A nanobody against a phage gp6-like head-tail connector protein

A helical phenylalanine stood out in the binding site on the target, a phage gp6-like head-tail connector protein from Lactobacillales. Polar and charged residues shared its helix, and neighboring loops supplied a proline and another phenylalanine. Nothing here was measured: every structure and every effect on binding came from a computational prediction.

Target sequence: MESYLKEFKERNQIFHSSDDDSIKEQLNDSFEDIRTLIGDFDPKVYRKGKELVFERTRYVRNEALEYFYPNFQQSIMDASIDISGGEGFGNTP

Starting nanobody (VHH): QLQLVESGGGLVQAGGSMRLSCAASRNINNYYMGWHRQAPGKQRELVAKIFLSRTNYADSVKGRFTISRDNTKNTVYLQMNSLKVEDTAVYYCAAVSVLTLDEYWGQGTQVTVSS

A model of the two together, with the target as the first chain:
Amino acid sequence: MESYLKEFKERNQIFHSSDDDSIKEQLNDSFEDIRTLIGDFDPKVYRKGKELVFERTRYVRNEALEYFYPNFQQSIMDASIDISGGEGFGNTP
Amino acid sequence: QLQLVESGGGLVQAGGSMRLSCAASRNINNYYMGWHRQAPGKQRELVAKIFLSRTNYADSVKGRFTISRDNTKNTVYLQMNSLKVEDTAVYYCAAVSVLTLDEYWGQGTQVTVSS
């Protein structure tokens, strides 16, 4: 299984390792923040949540975090509804 | 980079109860956390795991053991009830980072169940 650090770097064309520690921290911070907004989820199962974590992290790295929230407001709301419906950790009943 | 310290093991009579603790050096929300055990001459086996609100147990301990966590203390617990001699083992706390898949292990704590 590939780590999300590696996937994030590939998607964002980061070919060096000099920022790995900061990217890990930014991904961790994003995971915590997204969970406060949409609820608990496993990123391996609920891929919309993983994508929100990646997008928030991209905005952080571009010094544009204030634009992430309004730009993704609908996606965040949709994900919150999905998770309240049981999609965060796998199949719904 | 994550450090895990187990405590709470010792000697207990069969039918008794014991609670193990695993203190983590960082917030545990980003880790798949688990308890493993290894009896003398046997392979290490998963006992219980927890990620956020989800738990899973080995068949041999279902209904007797409960894994839980206290996020404010960065601590995972294993409550062991109705202990059997067969539960005698060294119990290890383990963590797997959700984001990097790095694995971290504690030093282990001995649990001995006497008849």
């Amino acid at each position: 299984m590939e780590s999300y650090l590696k996937e994030f770097k590939e998607r964002n064309q980061i070919f060096h390792s000099s920022d790995d520690d900061s990217i890990k921290e930014q991904l961790n911070d994003s995971f915590e923040d997204i969970r406060t907004l949409i609820g608990d989820f496993d990123p391996k199962v609920y891929r919309k949540g993983k994508e929100l974590v990646f997008e928030r992290t991209r905005y952080v790295r571009n010094e544009a975090l204030e634009y992430f929230y309004p730009n993704f407001q609908q996606s965040i709301m949709d994900a919150s509804i999905d998770i309240s419906g049981g999609e965060g950790f796998g199949n719904t009943p | 980079q994550l450090q895990l310290v187990e405590s709470g093991g010792g000697l207990v009579q069969a039918g008794g109860s014991m609670r193990l603790s695993c203190a983590a050096s960082r917030n545990i929300n980003n880790y798949y956390m688990g308890w493993h055990r290894q009896a003398p001459g046997k392979q290490r086996e998963l006992v219980a795991k927890i990620f956020l609100s989800r738990t899973n147990y080995a068949d041999s301990v279902k209904g007797r053991f409960t894994i839980s966590r206290d996020n404010t203390k960065n601590t995972v617990y294993l409550q062991m009830n109705s202990l059997k001699v067969e539960d005698t083992a060294v119990y290890y706390c383990a963590a797997v980072s959700v984001l990097t898949l790095d694995e971290y292990w504690g030093q282990g704590t001995q649990v001995t169940v006497s008849s």

Numbering ran sequentially along each chain, without an antibody scheme. In the starting model, the nanobody's N30 and F51 both lay against that helical phenylalanine, target F31. Elsewhere in CDR1, N29 met target R35 and Y32 hydrogen-bonded to target D42. In CDR2, F51, L52 and R54 gathered around target F89. In CDR3, V98 rested on target P43, L99 paired its backbone with that of target Y4, and T100 and L101 reached target K24 and the target's N-terminus, respectively.

1. The nanobody substitutions L52→Y and V98→I together ranked far worse than the start. L52 had fitted against target R35, D40 and F89, and V98 against target P43. Either larger side chain may have crowded its site, but the mutant could not be placed reliably on the target, so the cause stayed unknown.

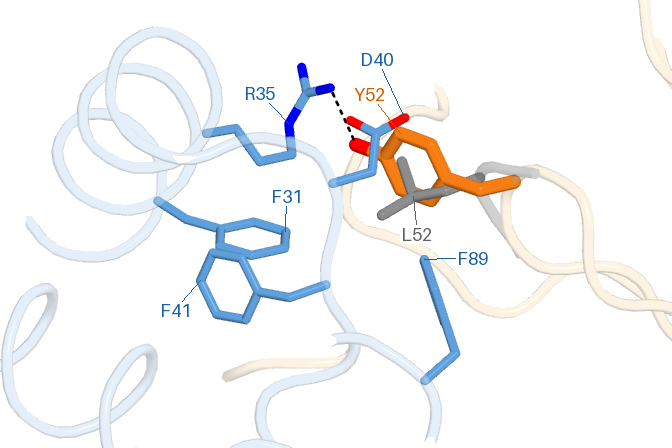
L52→Y near target R35, D40 and F89, with the old side chain in gray, the new one in orange and target residues in blue. These views use one predicted model apiece and draw its polar contacts as dashes; the description keeps to bonds found in a majority of the models.

2. N27→K, in CDR1, left predicted binding about the same. The asparagine had only grazed target E32, and the lysine, despite its complementary charge, found no lasting partner. The starting design was kept.

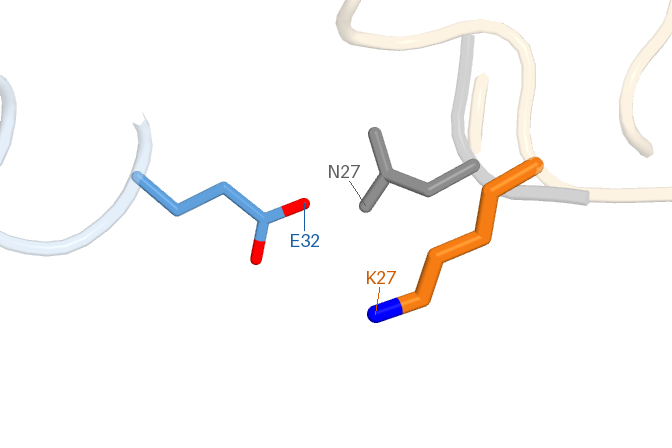
N27→K beside target E32.

3. With N29→R and R54→H, the nanobody was predicted to bind more weakly. The new arginine formed a salt bridge with target E32 but brought its positive charge close to target R35, against which the asparagine had rested. That repulsion may have outweighed both the bridge and a new hydrogen bond from binder N30 to R35. The histidine still lay on target F89, though it could have shared in the loss.

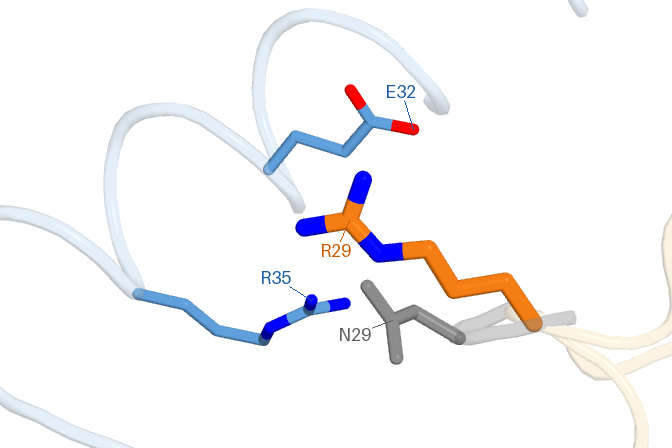
N29→R with target E32 and R35.

4. Combining N27→H with S53→V in CDR2 brought a large predicted loss. The original residues had merely brushed target E32 and F89, respectively, and the mutant gave no trustworthy complex. Such faint contacts did not explain the size of the effect.

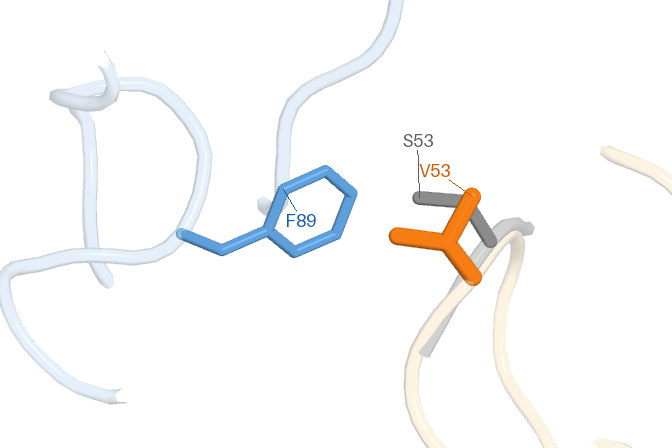
S53→V next to target F89.

5. N29→H with L99→F was predicted to impair binding. The histidine exchanged contact with target R35 for packing and a hydrogen bond at target E32. The phenylalanine kept target Y4 and L27, left N28, reached F31, P43 and V53, and extended the backbone pairing to target L5. Broader contact did not yield a better design, and neither substitution could be singled out.

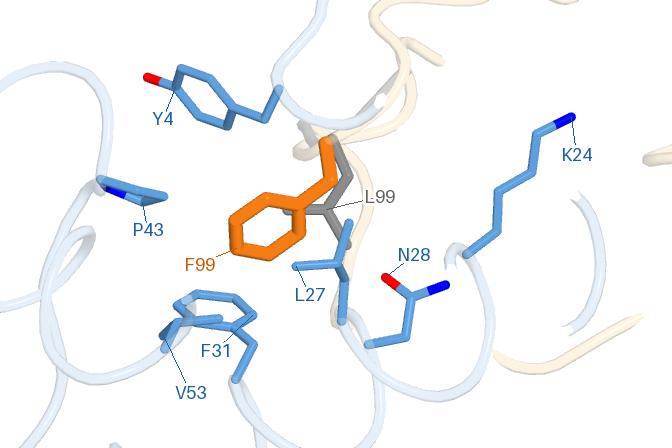
L99→F among target Y4, L27, N28, F31, P43 and V53.

6. The mutant carrying N29→G and T100→S ranked better and became the best design so far. Serine lay against target K24 as threonine had, while glycine only skimmed target F31 and R35. Nearby, binder R26 gained a salt bridge with target E25, binder N27 settled on target E32, and binder N30 traded its hydrogen bond to target N28 for one to E32. Binder Y32 and F51 lost packing on target D42 and P43, respectively. Glycine's flexibility may have let CDR1 sit better along the helix, although the serine could also have contributed.

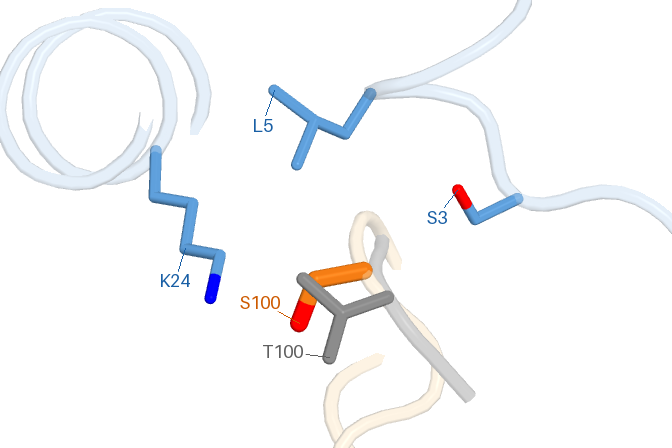
T100→S with target S3, L5 and K24.

7. Adding N30→S and L101→D to that design produced a predicted loss. N30 had hydrogen-bonded to target E32 and R35, whereas the shorter serine bonded to target N28, and binder N27 slipped off E32. The aspartate replaced packing on target M1 and S3 with a salt bridge to target K44. A looser hold on the helix was one plausible cause.

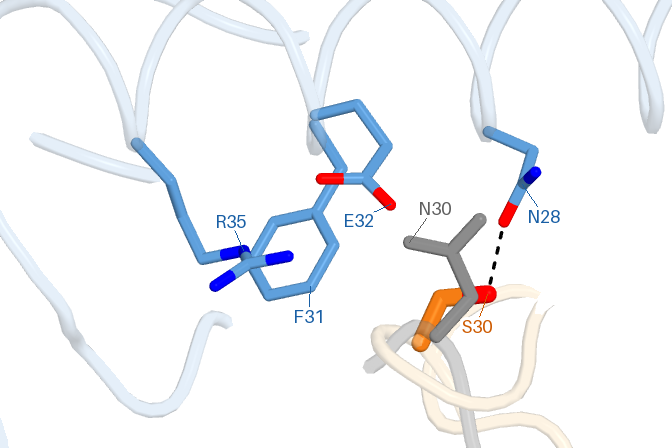
N30→S facing target N28, F31, E32 and R35.

8. N30→D and S97→N were predicted to improve binding, and both were carried forward. The aspartate turned a hydrogen bond with target R35 into a salt bridge, although it sat near the like charge of target E32. In CDR3, the longer asparagine hydrogen-bonded to target N28, which serine had scarcely reached. Either new polar contact could have accounted for the gain.

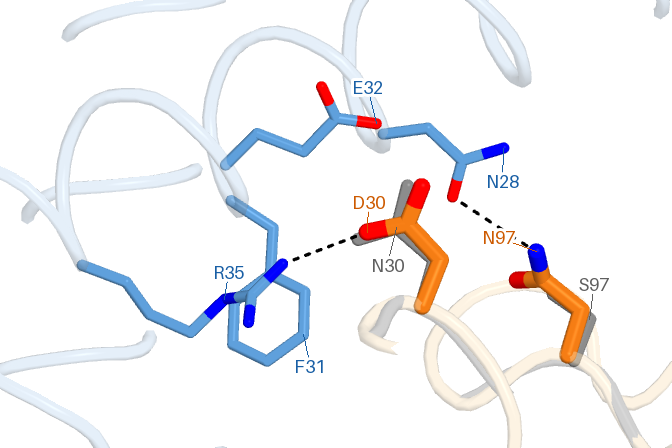
N30→D and S97→N with target N28, F31, E32 and R35.

9. N97→L paired with L101→Q ranked far worse than the best design so far. No dependable binding arrangement emerged. A leucine side chain could not have kept the hydrogen bond to target N28, and glutamine put a polar group where L101 had touched target M1 and S3, so either might have been responsible.

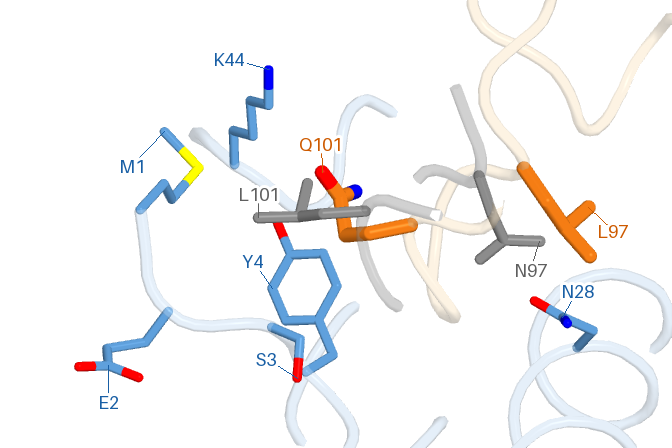
N97→L and L101→Q near target M1, S3, N28 and K44.

10. G29→K alone was predicted to weaken binding greatly. Glycine had made little contact, yet with lysine the nanobody's position became uncertain. The loop may have needed glycine's small size or backbone freedom, and a positive charge near target R35 was probably unwelcome. The earlier mutants with arginine and histidine here also fitted a preference for a small residue.

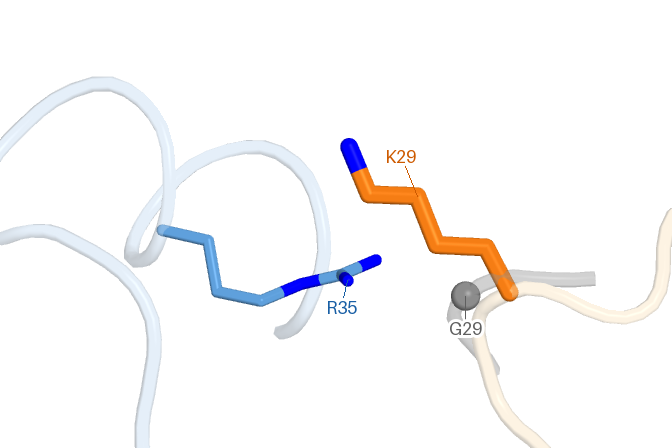
G29→K beside target R35.

11. Introducing D30→Y and F51→W caused a large predicted loss. Tyrosine removed the charge that had paired with target R35, and tryptophan enlarged a ring that had fitted among target F31, D42 and F89. Without a credible model of the complex, lost charge pairing and crowding both remained conjectures.

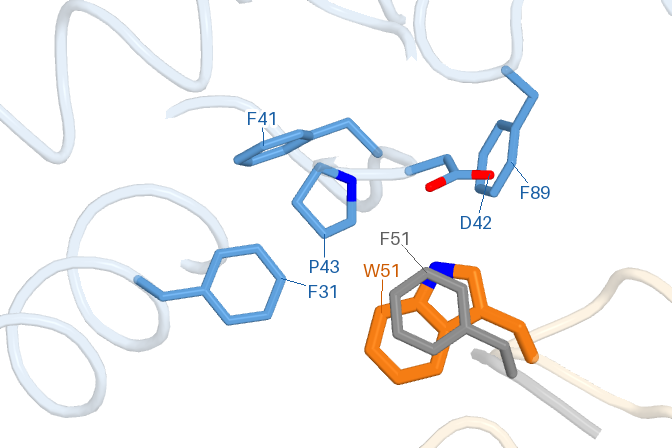
F51→W amid target F31, D42, P43 and F89.

12. On its own, F51→Y ranked worse. The tyrosine hydrogen-bonded to the backbone of target F41 and stayed on D42 and F89, but lost the contact with target F31. The backbone of binder G29 also gained a hydrogen bond to target R35. Nonpolar packing against F31 appeared to be worth more than these bonds, perhaps because a hydroxyl is costly to remove from water.

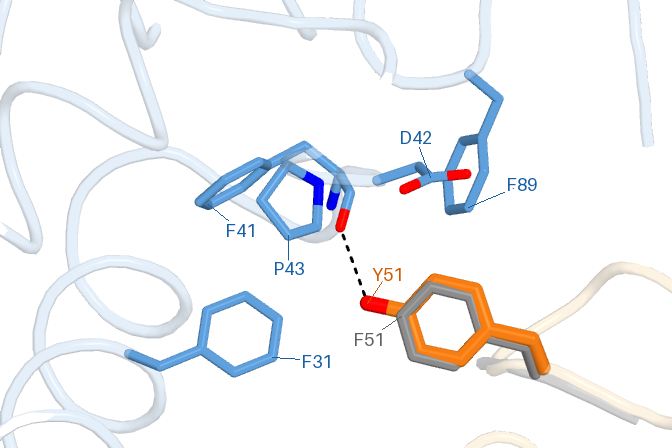
F51→Y with target F31, F41, D42 and F89.

13. L99→M made no appreciable difference to predicted binding. Methionine preserved the backbone bonds to target Y4 and L5 and the packing on Y4, L27, N28 and F31. It also reached target V53, while binder Y32 lost its hydrogen bond to target D42. This hydrophobic patch seemed to accept either similarly sized side chain, and leucine was retained.

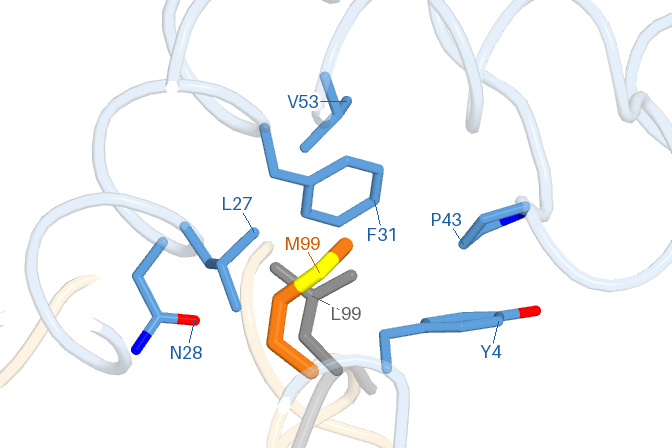
L99→M among target Y4, L27, N28, F31 and V53.

14. With L101→D as its only substitution, the mutant was predicted to bind more tightly and became the best design so far. Aspartate gave up target M1, kept S3 and formed a salt bridge with target K44, which probably drove the gain. This pointed to N30→S as the liability in mutant 7, although the background had since changed.

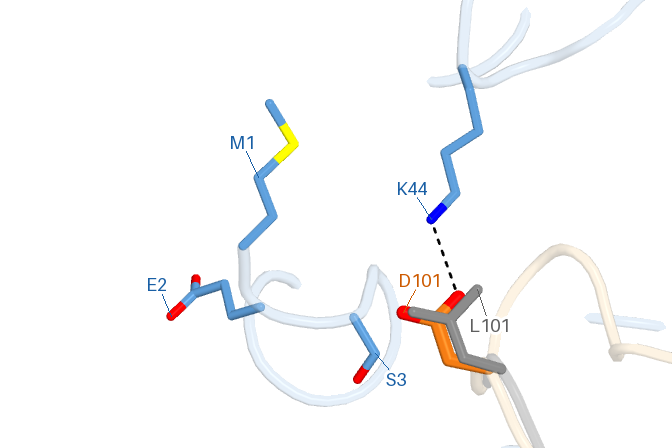
L101→D near target M1, S3 and K44.

15. Y32→L together with V98→W ranked far worse. Leucine lost the tyrosine's hydrogen bond to target D42 and most of its packing there. Where valine had rested on target P43, tryptophan also spread over target Y4, L27, F31 and V53 and hydrogen-bonded to N28. The nanobody shifted, picking up contacts with target D40, F89 and P93 while its own N27 and D30 lost their packing on the helix. The bulky ring, the missing tyrosine or both may have displaced it.

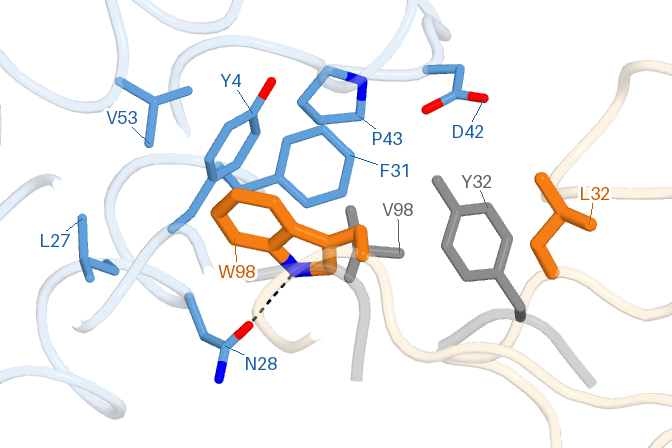
Y32→L and V98→W with target Y4, L27, N28, F31, D42, P43 and V53.

16. Y32→E and D101→E were predicted to impair binding severely. The model settled on no reliable placement. Glutamate at position 32 would have faced the like charge of target D42, the tyrosine's former partner, which made it the likelier culprit. The longer acid at position 101 might also have suited target K44 less well.

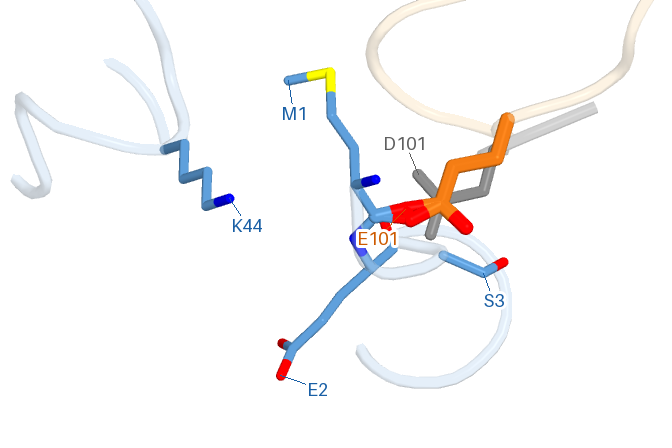
D101→E beside target M1, E2, S3 and K44.

17. L52→S, combined with the reversion S100→T, gave a predicted loss. Serine hydrogen-bonded to target D40 and still touched F89, but lacked leucine's packing on target R35. Threonine met target K24 as before. Binder G29 and L99 gained contacts, while binder N27 and F51 came off target E32 and P43, respectively. Leucine's nonpolar bulk may have been missed, but its effect could not be separated from the reversion.

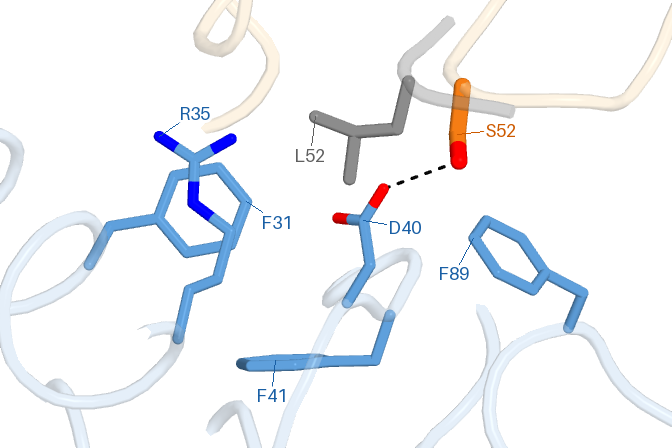
L52→S near target R35, D40 and F89.

18. The single substitution N97→Y was predicted to make the nanobody bind much more weakly. Tyrosine kept a hydrogen bond to target N28, and binder Y32, S53 and L99 added contacts. However, binder N27 and D30 lost their packing on target E32, and D30 also left N28. The large ring had plausibly pushed CDR1 away from the helix.

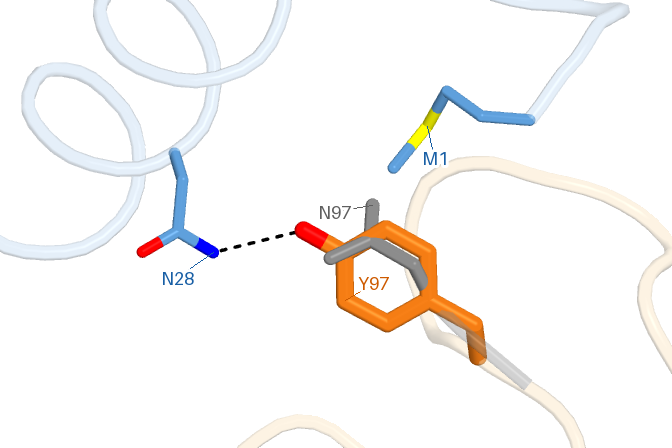
N97→Y with target M1 and N28.

19. R54→L with V98→I ranked far worse. Leucine lay on target F89 as arginine had. Isoleucine kept target P43, added F31 and K44, and made a backbone hydrogen bond to K44, while binder Y32 lost its packing on target D42. These contacts did not account for so large a drop. V98→I had also appeared in mutant 1, which cast suspicion on it, but it was never tested alone.

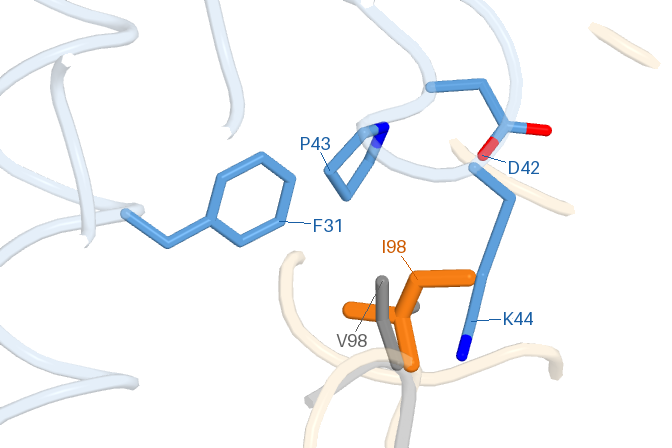
V98→I among target F31, D42, P43 and K44.

The best design overall was mutant 14, which carried N29→G, N30→D, S97→N, T100→S and L101→D. It ranked far better than the start, and its interface was predicted with confidence.

Final nanobody: QLQLVESGGGLVQAGGSMRLSCAASRNIGDYYMGWHRQAPGKQRELVAKIFLSRTNYADSVKGRFTISRDNTKNTVYLQMNSLKVEDTAVYYCAAVNVLSDDEYWGQGTQVTVSS

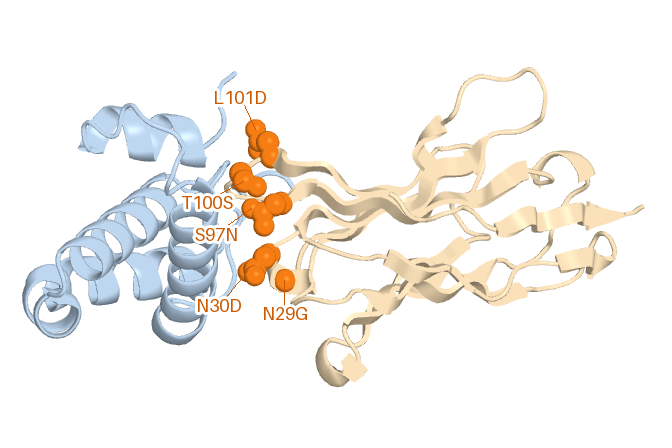
The whole final complex, with the target in pale blue, the nanobody in pale orange and side chains that differ from the start as orange spheres.

The predictions favored a binder with a closely fitted hydrophobic center. Binder F51 lay on target F31, P43 and F89, binder L52 on target R35, D40 and F89, and binder V98 on target P43. Binder L99 covered target Y4, L27 and F31 while pairing with the backbone of Y4 and L5. Phenylalanine was preferred to tyrosine at position 51, and either leucine or methionine served at 99.

Around that center, the predictions favored short acids facing the target's positive charges, with binder D30 at target R35 and binder D101 at target K44, although only the latter gain was isolated. Further salt bridges joined binder R26 to target E25 and binder D102 to target K24. The best design also had hydrogen bonds from binder Y32 to target D42 and from binder N97 to target N28, along with small residues at positions 29 and 100.

The clearest substitutions to avoid, by these predictions, were lysine at binder position 29 and tyrosine at 51 or 97. Enlarging V98 or replacing Y32 or L52 also looked risky, on the evidence of paired substitutions only. Added bulk often made new contacts without improving the ranking, and the favored side chains were compact enough to leave CDR1 seated against the target's helix.